Mutating a nanobody against a T5 Orf172 domain protein

This site posed the problem of covering exposed aromatic and aliphatic side chains while accommodating the amides, charges and backbone groups among them. It lay mostly on the loops of a bacteriophage T5 Orf172 DNA-binding domain-containing protein from Gammaproteobacteria. All structures and binding changes were computed, and none was checked by experiment.

Target sequence: MVNTAQPTSIADIAYGNVYVMTHSFFSDVIKIGCTPNDPIQHAMTLSANTIGDYTLVFSLQCKNPCNVKKQIRQYLHAKAYVNEFYQVPAEVAERLLKREALRIPMLIDV

Starting nanobody: QVQLQESGGGLVQAGGSLRLSCAASGSKVSKSFVGWYRQAPGKQREFVAISLGTRTNYAGSVKGRFTISRDNAKNTVYLQMNSLEPEDTAVYYCNVFTDDPSYWGQGTQVTVSA

Numbering is sequential along each chain. Mutations always refer to the binder, and the template means the best design so far.

Step 1 was Lys31Val/Phe33Ala. In CDR1, Lys31 had grazed target Val82 and Asn83, while Phe33 lay against target His23, Phe26 and Phe85. Predicted affinity fell. The variant had no reliable pose, perhaps because alanine left that aromatic patch uncovered.

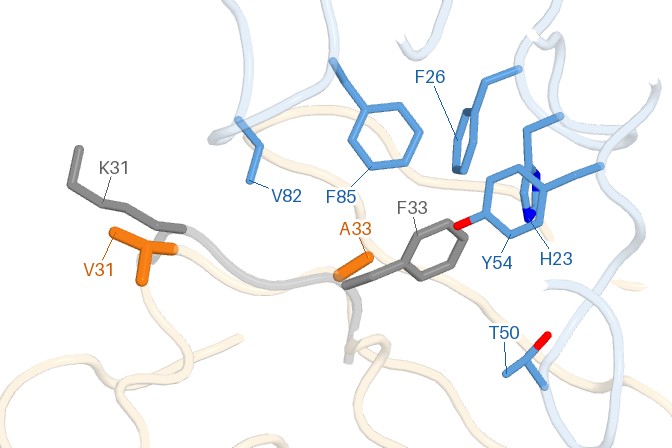
Phe33Ala/Lys31Val near target His23, Phe26, Val82 and Phe85, with old side chains gray, new ones orange and target residues blue. The close-ups each come from a single predicted structure, whose polar contacts are dashed; a bond that most other predictions lack is treated as absent in the text.

Step 2 tried Phe33Ile/Arg55Leu/Phe97Ala on the starting design. Phe33 covered the aromatic patch, CDR2 Arg55 contacted target Phe26 and Tyr81 and formed a salt bridge with target Asp28, and CDR3 Phe97 met target Leu46, Asn49, Thr50 and Tyr54. The variant came out far ahead in the prediction and became the template. Ile33 kept the patch covered, Leu55 retained both aromatic partners without the salt bridge, and Ala97 touched only target Thr50. Smaller nonpolar groups may have seated better, though no single mutation could be credited.

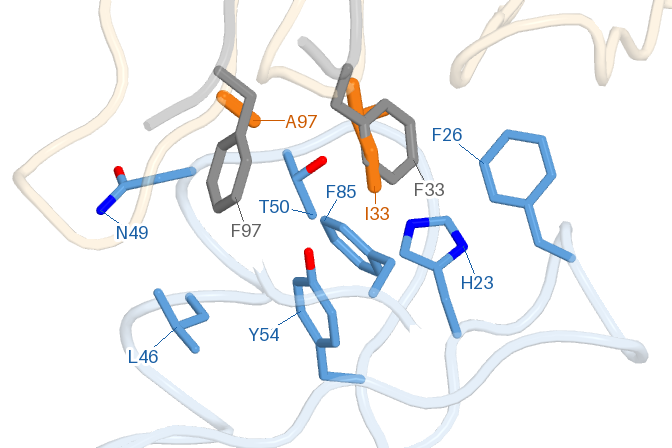
Phe33Ile/Phe97Ala among target His23, Phe26, Leu46, Thr50, Tyr54 and Phe85.

Step 3 was Ala97Val/Ser102Asp, both in CDR3. Ala97 rested on target Thr50, and Ser102 hydrogen-bonded to the backbone of target Asn49. The pair underperformed heavily in silico, and its placement was uncertain. Valine may have crowded the threonine, or aspartate may have been repelled by a backbone carbonyl.

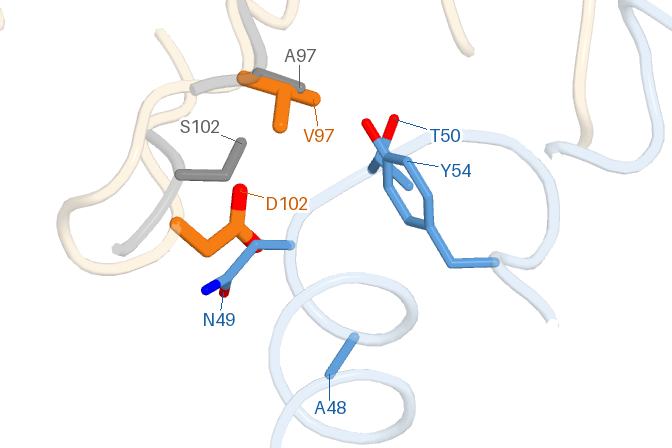
Ala97Val/Ser102Asp beside target Asn49 and Thr50.

Step 4 introduced Leu52Gly/Asp99Tyr. CDR2 Leu52 nestled among target Phe26, Tyr81, Val82 and Phe85, with a backbone hydrogen bond to Tyr81. CDR3 Asp99 formed a salt bridge with target Lys31, close to target Glu84. Predicted affinity fell sharply, and no dependable pose emerged. Glycine presumably emptied the hydrophobic cluster, while tyrosine could not pair with a charge.

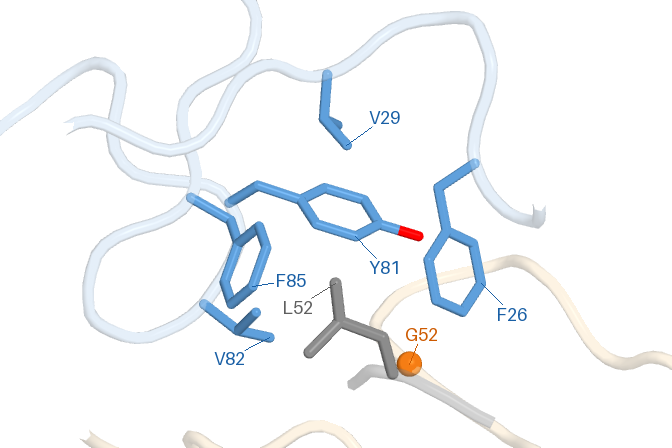
Leu52Gly among target Phe26, Tyr81, Val82 and Phe85.

Step 5 combined Gly35Asn/Leu52Val/Asp99Ser, changing the same two residues and a CDR1 glycine that brushed target Ile51. It came out far behind in the prediction, without a settled pose. Valine may have been too short for the cluster, although the salt-bridging aspartate was gone as well.

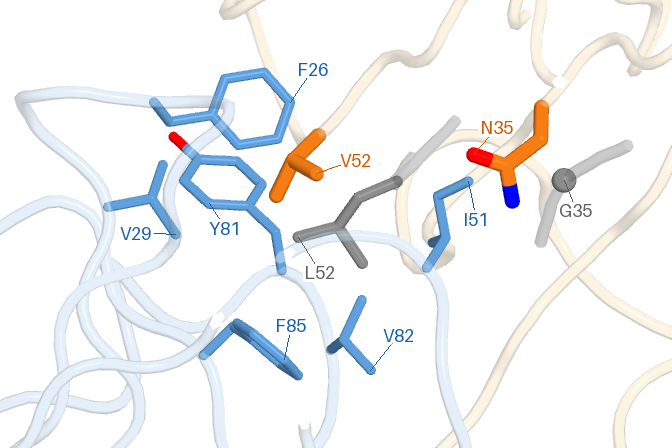
Leu52Val/Gly35Asn near target Phe26, Ile51, Tyr81 and Phe85.

Step 6 was Leu55Phe/Asn95Ala. Leu55 leaned on target Phe26 and Tyr81, and CDR3 Asn95 hydrogen-bonded to the backbone of target Asn49. The variant badly underperformed in silico and could not be placed reliably. A rigid ring might have fitted poorly between the aromatics, and alanine lacked the amide for that bond.

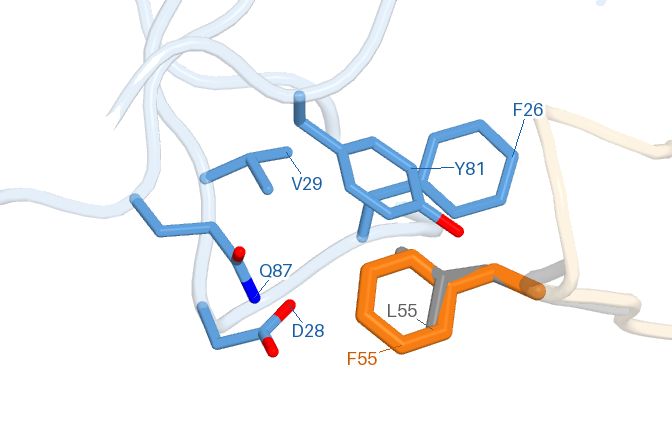
Leu55Phe beside target Phe26, Val29 and Tyr81.

Step 7 tried Thr54Gly/Pro101Ile. CDR2 Thr54 hydrogen-bonded to target Tyr81 through both backbone and side chain, and CDR3 Pro101 skimmed target Asn49. Predicted affinity held about level, so the template stayed. Gly54 kept the backbone bond, Ile101 made no lasting contact, and binder Asp100 took over the salt bridge to target Lys31 from Asp99. The threonine hydroxyl seemed dispensable, unless that rearrangement compensated for it.

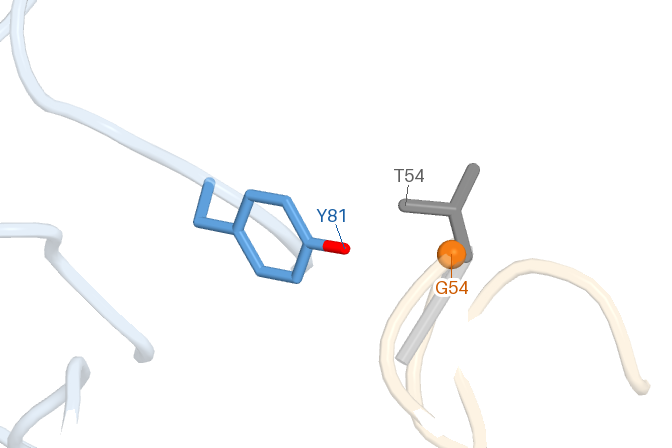
Thr54Gly next to target Tyr81.

Step 8 was Leu52Ala/Asn95Ala/Asp100Gly. Leu52 filled the hydrophobic cluster, Asn95 bonded to the target backbone, and Asp100 had no consistent partner. The prediction put it far behind. Ala52 reached target Phe26 and Phe85 but lost Tyr81 and Val82, and binder Thr54 lost its backbone bond to Tyr81. Ala95 touched target Ile51, and Gly100 grazed target Asn49. CDR2 had apparently loosened its grip.

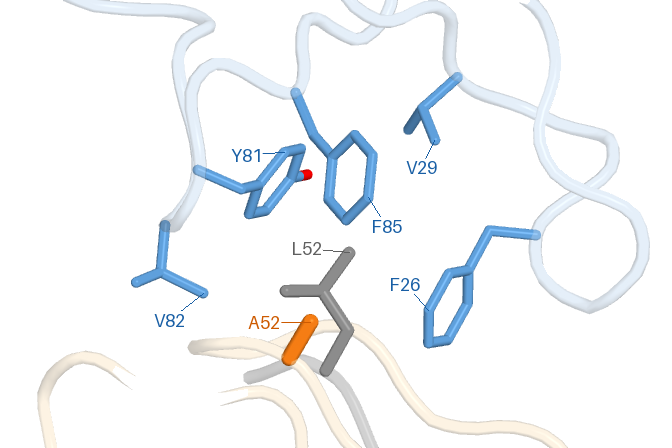
Leu52Ala among target Phe26, Tyr81, Val82 and Phe85.

Step 9 introduced Ser51Asp/Leu55Gly in CDR2, where Ser51 lightly touched target Phe26 and Leu55 covered Phe26 and Tyr81. Predicted affinity fell steeply, with no trustworthy pose. Placing a charge beside an aromatic face while stripping away its nonpolar cover was plausibly costly.

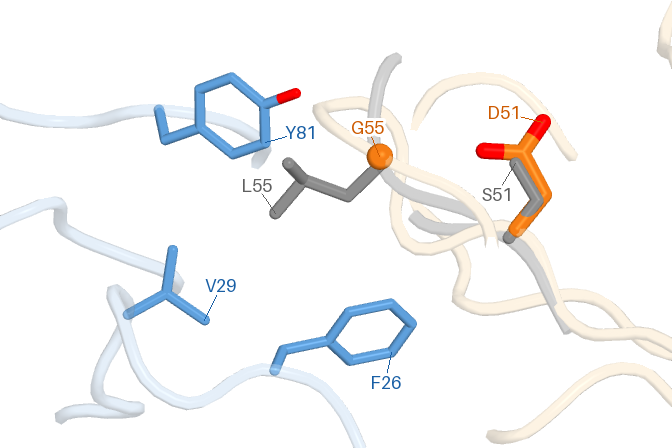
Leu55Gly/Ser51Asp laid onto the template's pose, near target Phe26, Val29 and Tyr81.

Step 10, Leu52Asn/Asp99Gln, put amides in place of the cluster leucine and the aspartate paired with target Lys31. It underperformed by a wide margin in silico, and the pose was unresolved. Asparagine is nearly leucine's size, but burying its polar end among hydrophobic groups probably carried a desolvation cost.

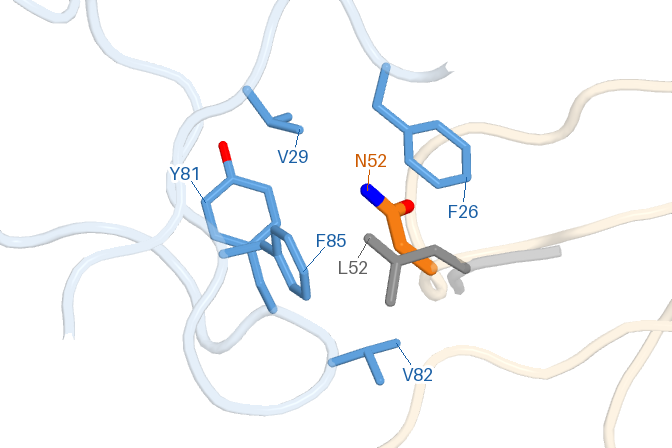
Leu52Asn among target Phe26, Tyr81, Val82 and Phe85.

Step 11 was Gly26Asn/Gly35Asp in CDR1. Gly26 had no regular target contact, and Gly35 just reached target Ile51. The prediction was essentially a tie, and the template was retained. Asn26 stayed clear of the target, Asp35 lay against Ile51, and binder Ala97 lost target Thr50. Position 35 seemed to have room for a side chain, making Gly35Asn a less likely culprit in step 5.

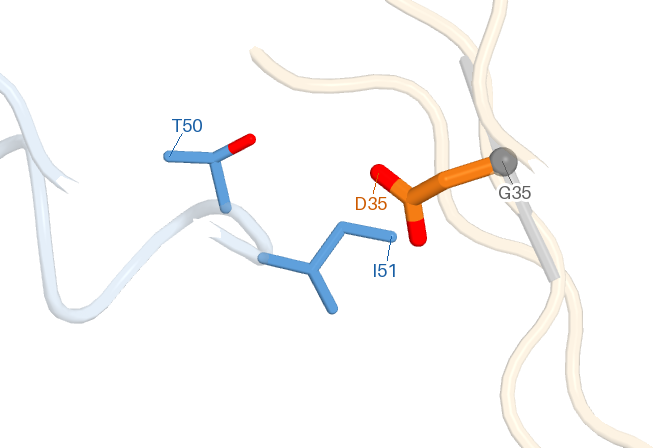
Gly35Asp beside target Thr50 and Ile51.

Step 12 tried Leu52Ile/Thr54Ser, replacing the cluster leucine and the threonine bonded to target Tyr81. The pair came out behind in the prediction. Both new residues kept the old contacts, which therefore explained little, although binder Ile33 lost target Phe26. Isoleucine branches closer to the backbone and may have shifted the packing.

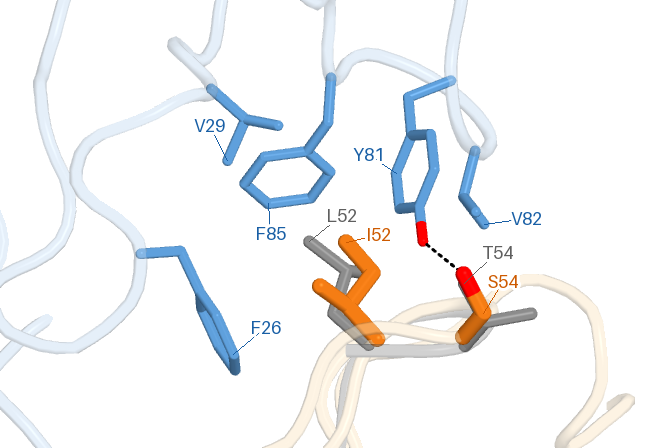
Leu52Ile/Thr54Ser near target Phe26, Tyr81, Val82 and Phe85.

Step 13 was Lys31Arg/Leu52Asn. In the template, binder Lys31 touched target Asn83 and bonded to it through the backbone, while Leu52 occupied the cluster. A large fall in predicted affinity followed, with no credible pose. Asp99 was intact this time, which strengthened the suspicion against a polar residue at 52.

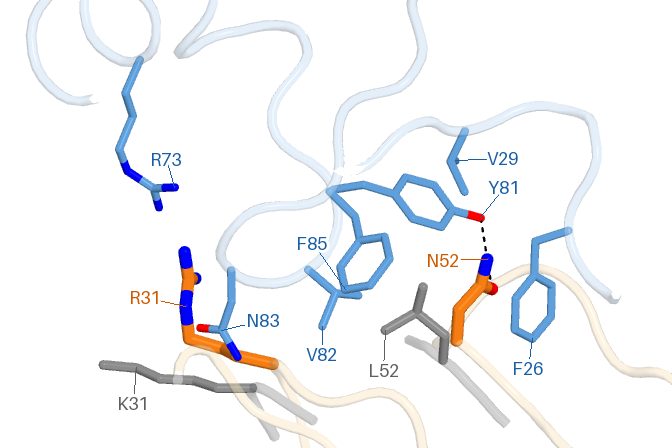
Leu52Asn/Lys31Arg near target Phe26, Tyr81, Asn83 and Phe85.

Step 14 introduced Thr54Arg/Pro101Lys, at the threonine bonded to target Tyr81 and the proline grazing target Asn49. It outperformed the template in silico and replaced it. Arg54 kept only the backbone bond, Lys101 found no stable partner, and binder Leu55 gained target Val29. Neither new side chain explained the gain, though added positive charge or altered loop shape might have contributed.

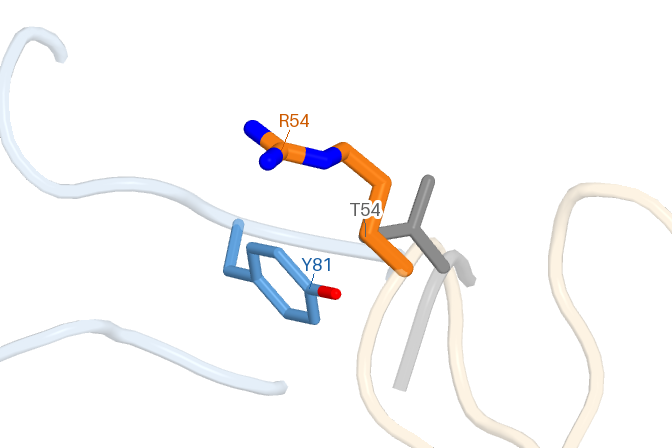
Thr54Arg next to target Tyr81.

Step 15 was Thr98Arg/Ser102Gly in CDR3. Thr98 hydrogen-bonded to target Asn83, and Ser102 to the backbone of target Asn49. Predicted affinity rose, and both mutations were carried forward. The new residues only brushed those partners, but binder Asn95 gained a hydrogen bond to the backbone of target Ile51. The loop may have resettled more favorably.

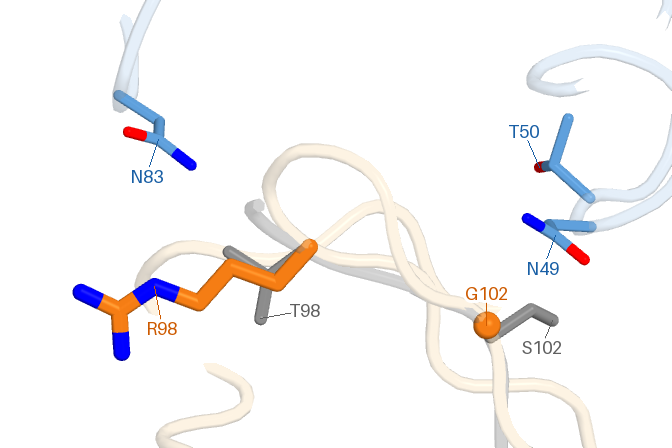
Ser102Gly/Thr98Arg near target Asn49, Thr50 and Asn83.

Step 16 tried Ile33Leu/Asn95Leu. Ile33 sat against target His23, Phe26 and Phe85, and Asn95 both touched and hydrogen-bonded to target Ile51. The variant underperformed in silico. Leu33 made only glancing contacts, Leu95 moved onto target Thr50 without the hydrogen bond, and binder Lys31 lost its bond to target Asn83. Poorer shape fit and the missing amide were both plausible causes.

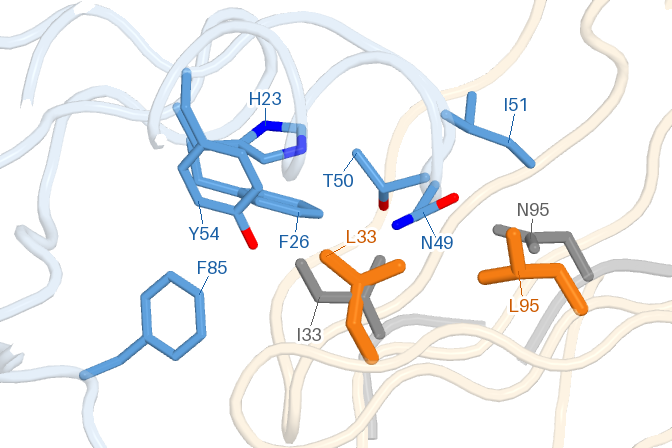
Ile33Leu/Asn95Leu near target His23, Phe26, Thr50, Ile51 and Phe85.

The best design came from step 15 and carried Phe33Ile/Thr54Arg/Arg55Leu/Phe97Ala/Thr98Arg/Pro101Lys/Ser102Gly. It came out far ahead of the start in the prediction, with a confidently modelled interface.

Final sequence: QVQLQESGGGLVQAGGSLRLSCAASGSKVSKSIVGWYRQAPGKQREFVAISLGRLTNYAGSVKGRFTISRDNAKNTVYLQMNSLEPEDTAVYYCNVARDDKGYWGQGTQVTVSA

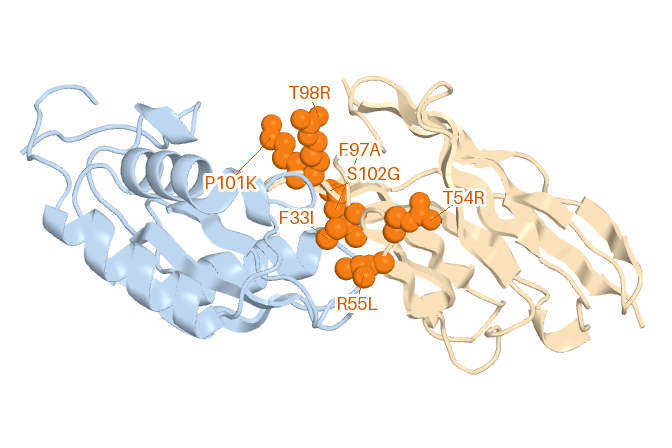
The final complex, with the target pale blue, the binder pale orange and the side chains that differ from the start as orange spheres.

Overall, the predictions favored well-fitted aliphatic side chains against the target's aromatics: binder Ile33 on His23, Phe26 and Phe85, Leu52 among Phe26, Tyr81, Val82 and Phe85, and Leu55 on Phe26, Val29 and Tyr81. Binder Phe47, Ile50 and Trp104 covered target Ile51, with a small Ala97 against target Thr50. The favored polar contacts largely involved backbone, from the main chain of binder residues 52, 54 and 55 to target Tyr81, and from the binder's Asn95 amide to the target's main chain. Positions 54 and 101 accepted varied side chains, and the final design had neither of the starting salt bridges.

The predictions argued most consistently against shrinking Leu52 or making it polar. They also disfavored variants that replaced Asn95 or Asp99, put alanine or leucine at 33, or put glycine or phenylalanine at 55. Since every step changed several residues, each of these preferences remained an inference.